The target is the GST C-terminal domain of the stringent starvation protein A homolog from Haemophilus ducreyi.

Target sequence (residues unprefixed): YPVLRGKSRLTMHRIEQDWYSLIDIVNKNPESKEAKKALSQLREEMLALGSVFAATSYFMSDEFSLVDCYIAPLLWRMHNLGVQFTGAGGKAIKAYMTKVFQRDSFSQSIGGSAPKHL

Starting antibody Fv (heavy chain H:, light chain L:, each numbered sequentially): VH: EVQLLESGGGLVQPGGSLRLSCAASGFTFSTSAMSWVRQAPGKGLEWVSSIYSSGGVTYYADSVKGRFTISRDNSKNTLYLQMNSLRAEDTAVYYCARRLTLLSRFLNQKPVWGQGTTVTVSS VL: QAVLTQPASLSASPGASASLTCTLRSGISVGNKDIYWYQQKPGSPPQYLLRYYSDSDKQQGSGVPSRFSGSKDASANAGILLISGLQSEDEADYYCMINYGTDEVFGGGTKLTVL

Predicted starting complex, target first:
């Protein structure tokens, strides 16, 4: 996975357009069945990346990068919406979330304190 | 070798039911999203349904909603399609496929398709 | 209006190039979509050829020759499959596909004839 991630073909604006489109469905009507399905889909897709989250200290790199600036707020929003990362891959994602939510730059970007534990 | 093998097709009368199965091997089935795609004789490809890894997230084409049910058994590496209230327009070859989404690209996954199983709905 | 539109047929000579288009419906930007391409020969299941999002974000199918390539024409709002150095074995049906909302959507397919 690290070799593939050093040559990643994914760009940050694609994450914003593709993943955040599901969040837009949620924001439009959070209580709808469509919103609940969109959140469940995002959760399952993130859990499928458990091995990617486990392979390096940050997303696809051992150094914090611009990609983390797109993924961390997405995970933060999912966390605030009550999404639980249980099952296969969940341990790695929760470890990532704990690490990136506690960074000073992230805490400042959300205008407050991030949770200390997940 | 990544393989998908469909079964359960056959001849059925309108209003009848069939259950299709798809046996998966050569990849981690339990973390893969899966789809059914069909092709009517002389026609193009039409997506029918998808199911995500736990089995709890499913989607259907409007043409089959309420009549078809997609399911999976991760302990048997098997995908299912229960088809009820069959109509003549459901006549097609049904393909089992591994569905790729944006997130699956990080896993370097490629689409995988089965050989298909034929369903004929005719009186 | 169909989500994806492909011409029904296209003919080209051996050794030439064929440019197969997949036009997205107004309101859906080609720039925001992965365009998947499949080849299907008579009596066979579809075979994955490639995915194209951008020059830095694309994927060739296993064993698919480099003479198959993807691109986009933003002004036409279309994905493009280019097949160069056409061979008789390239005669087949070609389908494009996108994820649209929660659905997978296929184009109607193009029958390529190599004369």
């Amino acid at each position: 996975y690290p070799v593939l991630r050093g040559k990643s073909r994914l760009t940050m604006h694609r994450i914003e357009q593709d993943w955040y489109s599901l969040i837009d469905i949620v924001n439009k009507n959070p209580e709808s069945k469509e919103a609940k399905k969109a959140l469940s889909q995002l959760r399952e897709e993130m859990l499928a990346l458990g091995s990617v989250f486990a392979a390096t200290s940050y997303f696809m790199s051992d150094e914090f990068s611009l990609v983390d600036c797109y993924i961390a707020p997405l995970l933060w929003r999912m966390h605030n919406l009550g999404v639980q990362f249980t099952g296969a891959g969940g341990k790695a994602i929760k470890a990532y979330m704990t690490k990136v939510f506690q960074r000073d730059s992230f805490s400042q970007s959300i205008g407050g304190s991030a949770p200390k534990h997940l | 070798e990544v393989q998908l093998l469909e079964s359960g097709g056959g001849l059925v009368q309108p209003g009848g039911s069939l259950r299709l199965s798809c046996a998966a091997s050569g990849f981690t089935f339990s973390t893969s999203a899966m789809s059914w795609v069909r092709q009517a004789p002389g026609k193009g490809l039409e997506w029918v349904s998808s199911i995500y890894s736990s089995g709890g997230v499913t989607y259907y084409a409007d043409s089959v909603k309420g009549r078809f049910t997609i399911s999976r058994d991760n302990s048997k590496n098997t995908l299912y399609l229960q088809m009820n209230s069959l109509r003549a327009e459901d006549t097609a070859v049904y393909y089992c496929a591994r569905r790729l989404t944006l997130l699956s690209r990080f896993l370097n996954q490629k689409p995988v398709w089965g050989q298909g199983t034929t369903v004929t709905v005719s009186s | 209006q169909a989500v994806l539109t492909q011409p029904a047929s296209l003919s080209a000579s051996p050794g030439a190039s064929a440019s197969l288009t997949c036009t997205l419906r107004s309101g859906i930007s080609v720039g925001n979509k992965d365009i998947y391409w499949y080849q299907q020969k008579p009596g066979s299941p579809p075979q994955y050829l490639l995915r194209y999002y951008s020059d830095s974000d694309k994927q060739q199918g296993s064993g698919v020759p480099s003479r198959f390539s993807g691109s986009k024409d933003a002004s036409a709002n279309a994905g493009i499959l280019l097949i160069s150095g056409l061979q008789s074995e390239d005669e087949a049906d070609y389908y494009c596909m996108i994820n649209y909302g929660t659905d997978e959507v296929f184009g109607g397919g193009t029958k390529l004839t190599v004369l």

All structures and binding effects described here are computed predictions, not measurements.

## Round 1: three loops

H:V57→N/H:F106→D/L:K58→Y yields a binder predicted to grip the target far less firmly than the start, which remains the parent sequence. H:V57 lies against S40 and Q41, H:F106 rests on L49, F59 and M60, and L:K58 has no consistent partner. The variant cannot be placed reliably. Carboxylate on a hydrophobic patch is the likeliest problem, though the swaps are not separated.

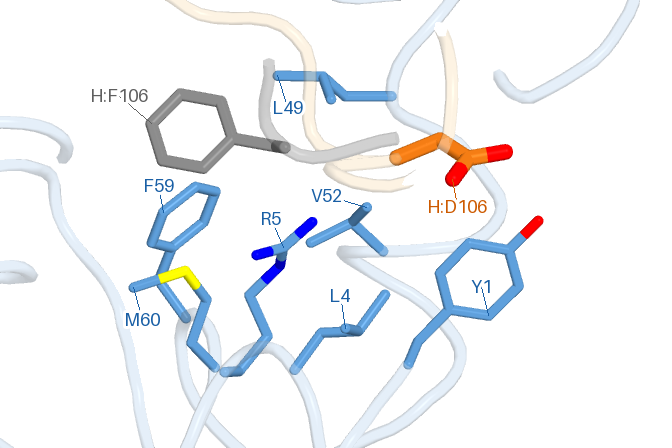
H:F106→D laid onto the parent's pose near L49, F59 and M60, with the old side chain gray, the new one orange and target residues blue. Each close-up shows one of several predicted models, with close polar atoms joined by dashes; only those that persist from model to model count as bonds in the text.

## Round 2: heavy position 107

Introduced into the binder, H:L107→F lowers the predicted affinity. The leucine, in CDR-H3, leans on L49. With no trustworthy pose for the variant, we can only suspect that a rigid ring fits less well. Leucine stays.

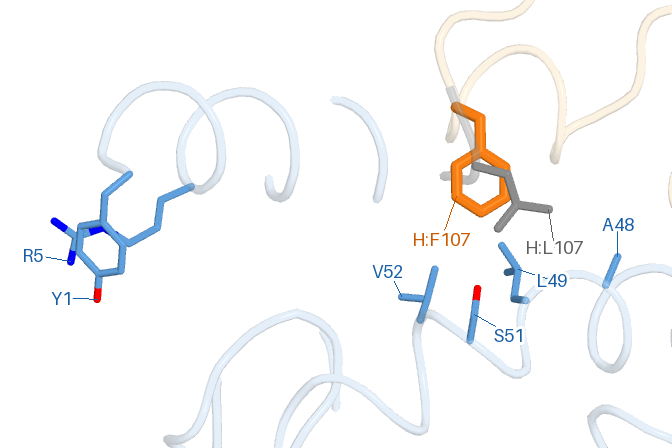
H:L107→F near A48, L49 and V52.

## Round 3: both chains

Against the parent sequence, H:Y52→R/H:L107→F/L:N32→S is predicted to make a far poorer binder, and is dropped. H:Y52 hydrogen-bonds to Q41 and lies against E45, H:L107 meets L49, and L:N32 hydrogen-bonds to Q17. The new geometry is uncertain, but the loss exceeds that from H:L107→F alone, suggesting that replacing one or both polar residues adds a cost.

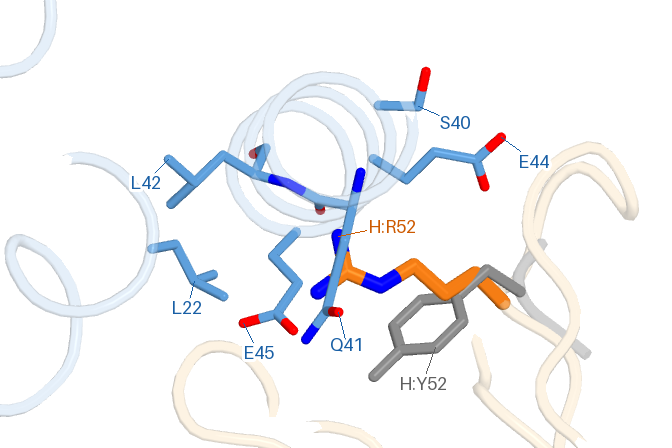
H:Y52→R laid onto the parent's pose near Q41, E44 and E45.

## Round 4: heavy position 105

H:R105→Y yields a binder expected to hold the target more firmly. The CDR-H3 arginine presses against R14, putting positive charges side by side. Tyrosine keeps the packing, presumably without the repulsion, and aromatic rings suit guanidinium groups. Elsewhere, H:T31 gains A48 and H:L102 gains I15. This variant becomes the parent sequence.

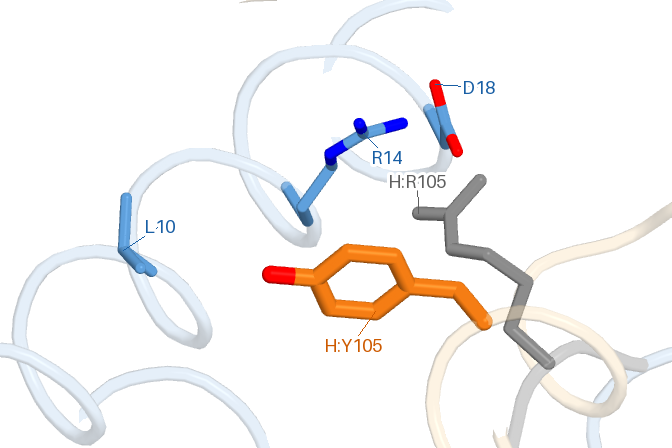
H:R105→Y with L10, R14 and D18.

## Round 5: heavy position 31

With H:T31→S, computed affinity is essentially conserved. The CDR-H1 threonine sits against A48, which serine only grazes, so the contact afforded by the extra methyl group seems to be worth little. The parent sequence keeps threonine.

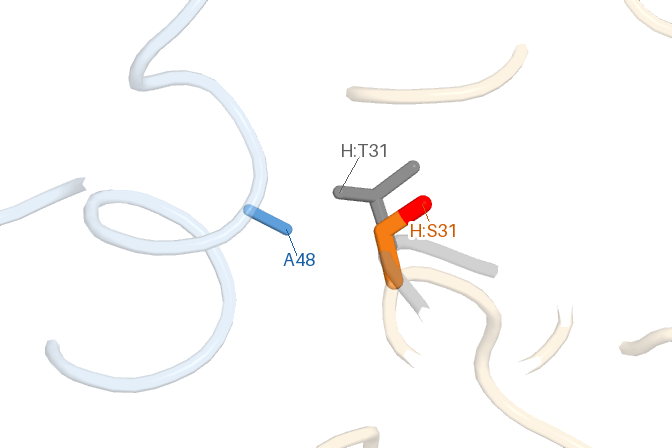
H:T31→S beside A48.

## Round 6: heavy position 102

H:L102→R is predicted to leave a poorer binder, and is not kept. The leucine nestles among R14, I15, D18 and W19, whereas arginine retains only D18. Its CDR-H3 neighbours gain some packing, but CDR-H2 loses contacts with K37 and Q41. Despite the nearby aspartate, this site appears to prefer a compact hydrophobic group.

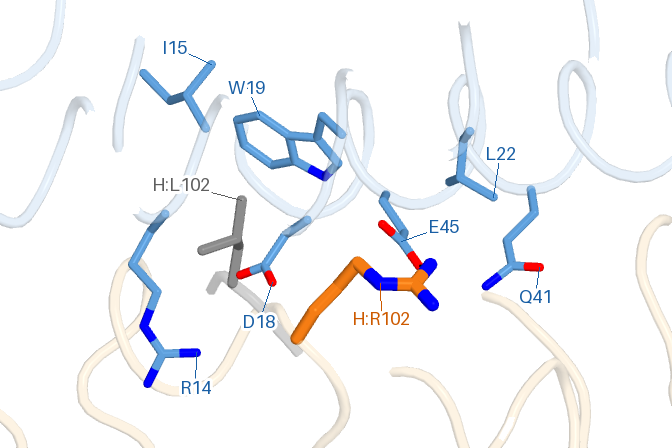
H:L102→R among R14, I15, D18 and W19.

## Round 7: heavy position 57

H:V57→R gives a much weaker predicted grip. Valine fits against S40, Q41 and E44, while arginine merely brushes L22. The binder moves, breaking the hydrogen bonds from H:Y52 to Q41 and from the H:T58 backbone to K37. The long, charged side chain probably cannot be accommodated where CDR-H2 meets the helix, and valine stays.

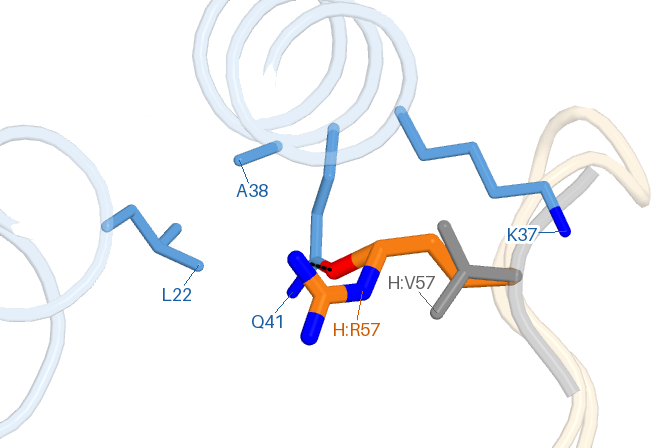
H:V57→R near L22, K37 and Q41, with the old binder laid onto the new pose.

## Round 8: heavy position 103

Introducing H:L103→I leaves modelled affinity about the same. Both isomers cover A48 and L49. Isoleucine also reaches E45, and H:L107 picks up L49, but the added contacts bring no evident benefit. Either aliphatic shape seems acceptable, and leucine is retained.

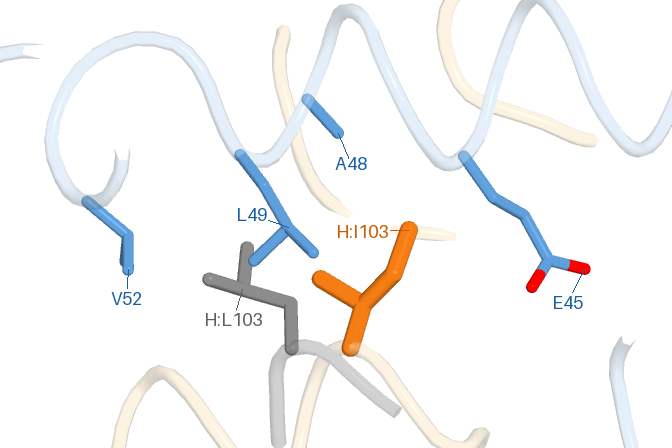
H:L103→I with E45, A48 and L49.

## Round 9: CDR-H3 and CDR-L3

Against the parent sequence, H:F106→L/L:Y100→H/L:G101→S is predicted to make a better binder. Leucine keeps the ring's contacts with L49, F59 and M60 and trades T11 for W19. The light-chain positions, previously without steady partners, now skim Q17.

The pose also changes: H:Y52 moves its hydrogen bond from Q41 to D18, H:S53 bonds to Q41, and the H:S54 backbone releases E44. A smaller residue on the hydrophobic patch may permit this reseating, but no single swap can take the credit. All three enter the parent sequence.

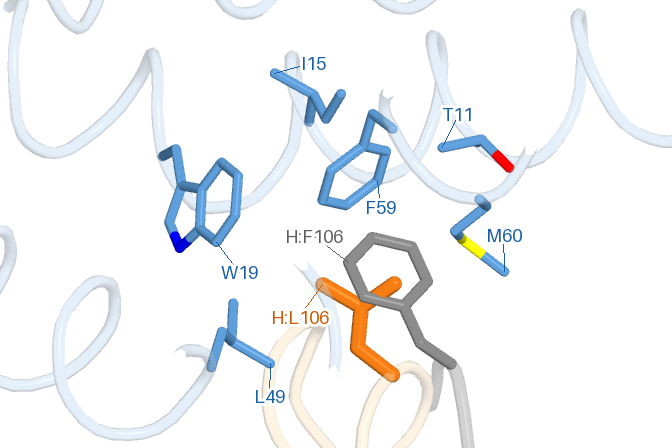
H:F106→L among T11, W19, L49, F59 and M60.

## Round 10: CDR-H2 and CDR-H3

H:S53→E/H:S54→R/H:L103→R yields a binder modelled to hold on far less firmly, and is set aside. Both serines bond to Q41 through backbone and side chain, and H:L103 covers E45, A48 and L49. No dependable pose emerges for the variant. Long, charged residues could plausibly disrupt both the close hydrogen bonding and the nonpolar packing.

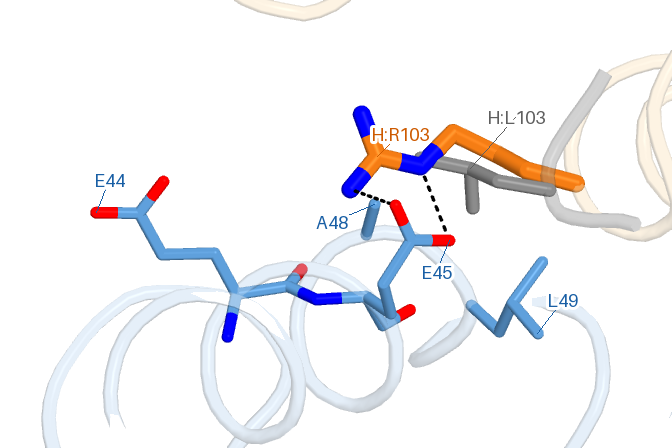
H:L103→R near E44, E45, A48 and L49.

## Round 11: heavy position 106

With H:L106→Y, predicted affinity is severely compromised. Leucine contacts W19, L49, F59 and M60, but tyrosine keeps only M60, and CDR-H2 slides back toward E44. Since phenylalanine can occupy this patch, the cost of burying a hydroxyl probably matters beyond ring size alone. Leucine stays.

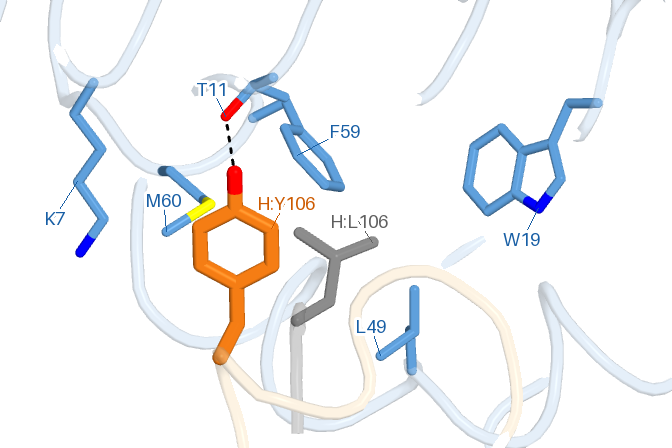
H:L106→Y with W19, L49, F59 and M60.

## Round 12: heavy position 105

H:Y105→N is predicted to leave a far poorer binder. In the current pose, tyrosine both lies against R14 and hydrogen-bonds to it. Asparagine scarcely reaches K7 and R14, and the binder shifts, losing the bonds from H:Y52 to D18 and H:S53 to Q41. Neutrality alone is apparently insufficient without the ring's reach and surface, and tyrosine is retained.

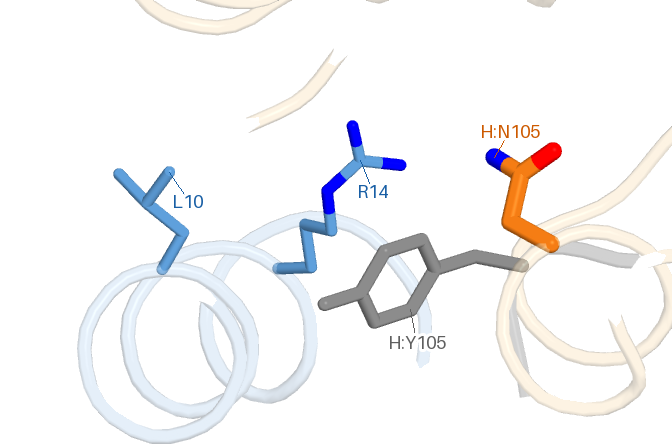
H:Y105→N beside L10 and R14.

## Round 13: light position 101

L:S101→N yields a binder expected to grip about as firmly as the parent sequence. Either side chain makes only glancing contact with Q17, consistent with a tolerant position at the rim. Serine stays.

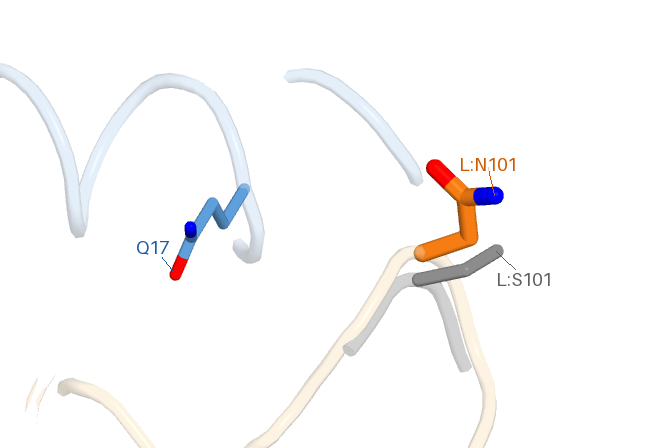
L:S101→N beside Q17.

## Round 14: light position 53

Introduced into CDR-L2, L:Y53→F roughly conserves computed affinity. Both rings rest on L10, so the hydroxyl appears dispensable. The parent sequence is unchanged.

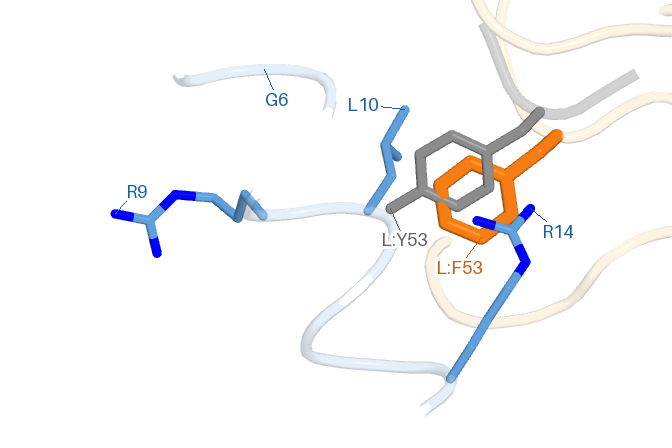
L:Y53→F near L10 and R14.

## Round 15: light position 53 again

Against the parent sequence, L:Y53→I is predicted to make a better binder, and is carried forward. Isoleucine keeps L10 and adds packing against R14, although L:D57 loses its contact with L10. Given that phenylalanine changes little, the gain probably comes from the branched aliphatic shape and not from removing the hydroxyl.

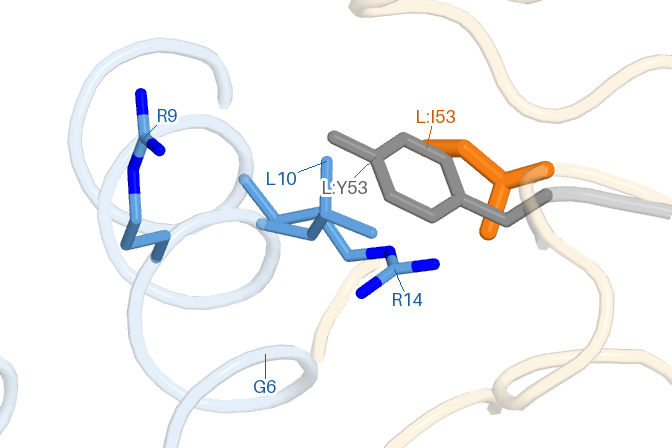
L:Y53→I near L10 and R14.

## Round 16: heavy position 53

H:S53→D loosens the predicted grip. Serine hydrogen-bonds to Q41, whereas aspartate ends up near the similarly charged E44. In the altered pose, H:S54 also loses its bonds to Q41 and H:V57 leaves L22. Repulsion and the disrupted network likely outweigh the replacement bonds made by H:Y52 and H:S54. Serine is kept.

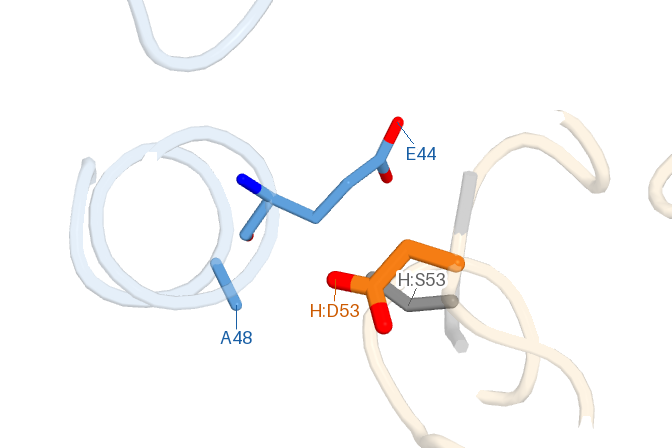
H:S53→D near E44 and A48, with the old binder laid onto the new pose.

## Round 17: CDR-H3 and CDR-L1

With H:Y105→R/H:L106→F/L:K33→Q, modelled affinity falls. Arginine gives up tyrosine's hold on R14 and only grazes T11. Phenylalanine keeps W19, F59 and M60, adding T11 and I15 but losing L49. L:K33 just brushes Q17, and glutamine is similarly marginal at R14 and Q17. The CDR-H2 serines also lose bonds to Q41. Round 4 points to the arginine as a likely contributor, though the other swaps may share the cost. None is kept.

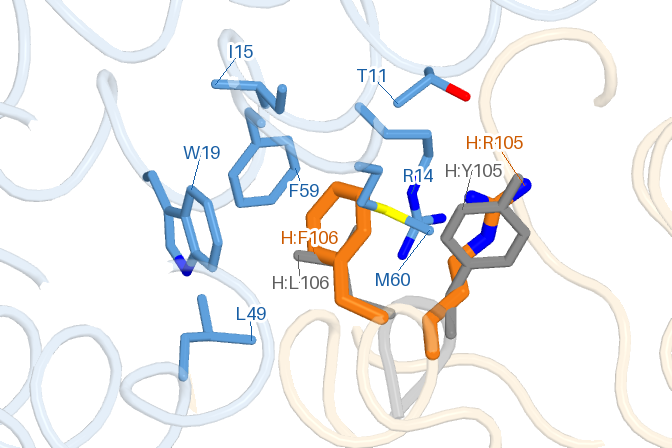
H:L106→F/H:Y105→R with T11, R14, W19, L49, F59 and M60.

## The top-ranked design

The best of the series is the round 15 variant, carrying H:R105→Y/H:F106→L/L:Y53→I/L:Y100→H/L:G101→S. It is predicted to bind far better than the start, with a confidently modelled interface.

Its sequence: VH: EVQLLESGGGLVQPGGSLRLSCAASGFTFSTSAMSWVRQAPGKGLEWVSSIYSSGGVTYYADSVKGRFTISRDNSKNTLYLQMNSLRAEDTAVYYCARRLTLLSYLLNQKPVWGQGTTVTVSS VL: QAVLTQPASLSASPGASASLTCTLRSGISVGNKDIYWYQQKPGSPPQYLLRYISDSDKQQGSGVPSRFSGSKDASANAGILLISGLQSEDEADYYCMINHSTDEVFGGGTKLTVL

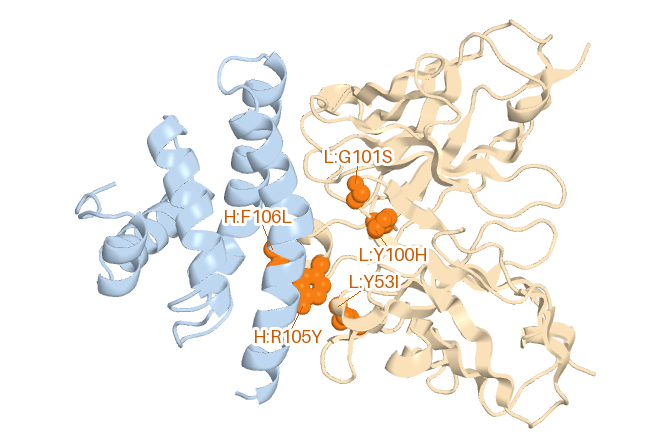
The whole final complex, with the target pale blue, the binder pale orange and side chains that differ from the start as orange spheres.

## What this target wants

The predictions favor aliphatic CDR-H3 side chains on the target's hydrophobic surface: H:L102 against I15 and W19, leucine or isoleucine at H:103 over A48 and L49, H:L106 on W19, L49, F59 and M60, and H:L107 beside L49. The preference for leucine over phenylalanine at H:106 rests only on combined swaps.

Around R14, they favor tyrosine at H:105 and the branched, nonpolar L:I53, with L:D34 and L:D57 supplying salt bridges that no swap tests. In CDR-H2, they favor small neutral residues near Q41, with H:S53 and H:S54 for hydrogen bonds and H:V57 for packing, while H:Y52 reaches D18. H:31 and L:101 tolerate the modest polar swaps tried.

The models argue against charge on the hydrophobic surface, tyrosine at H:106, phenylalanine at H:107, arginine or a short amide at H:105, arginine at H:57, and an acid at H:53 beside E44.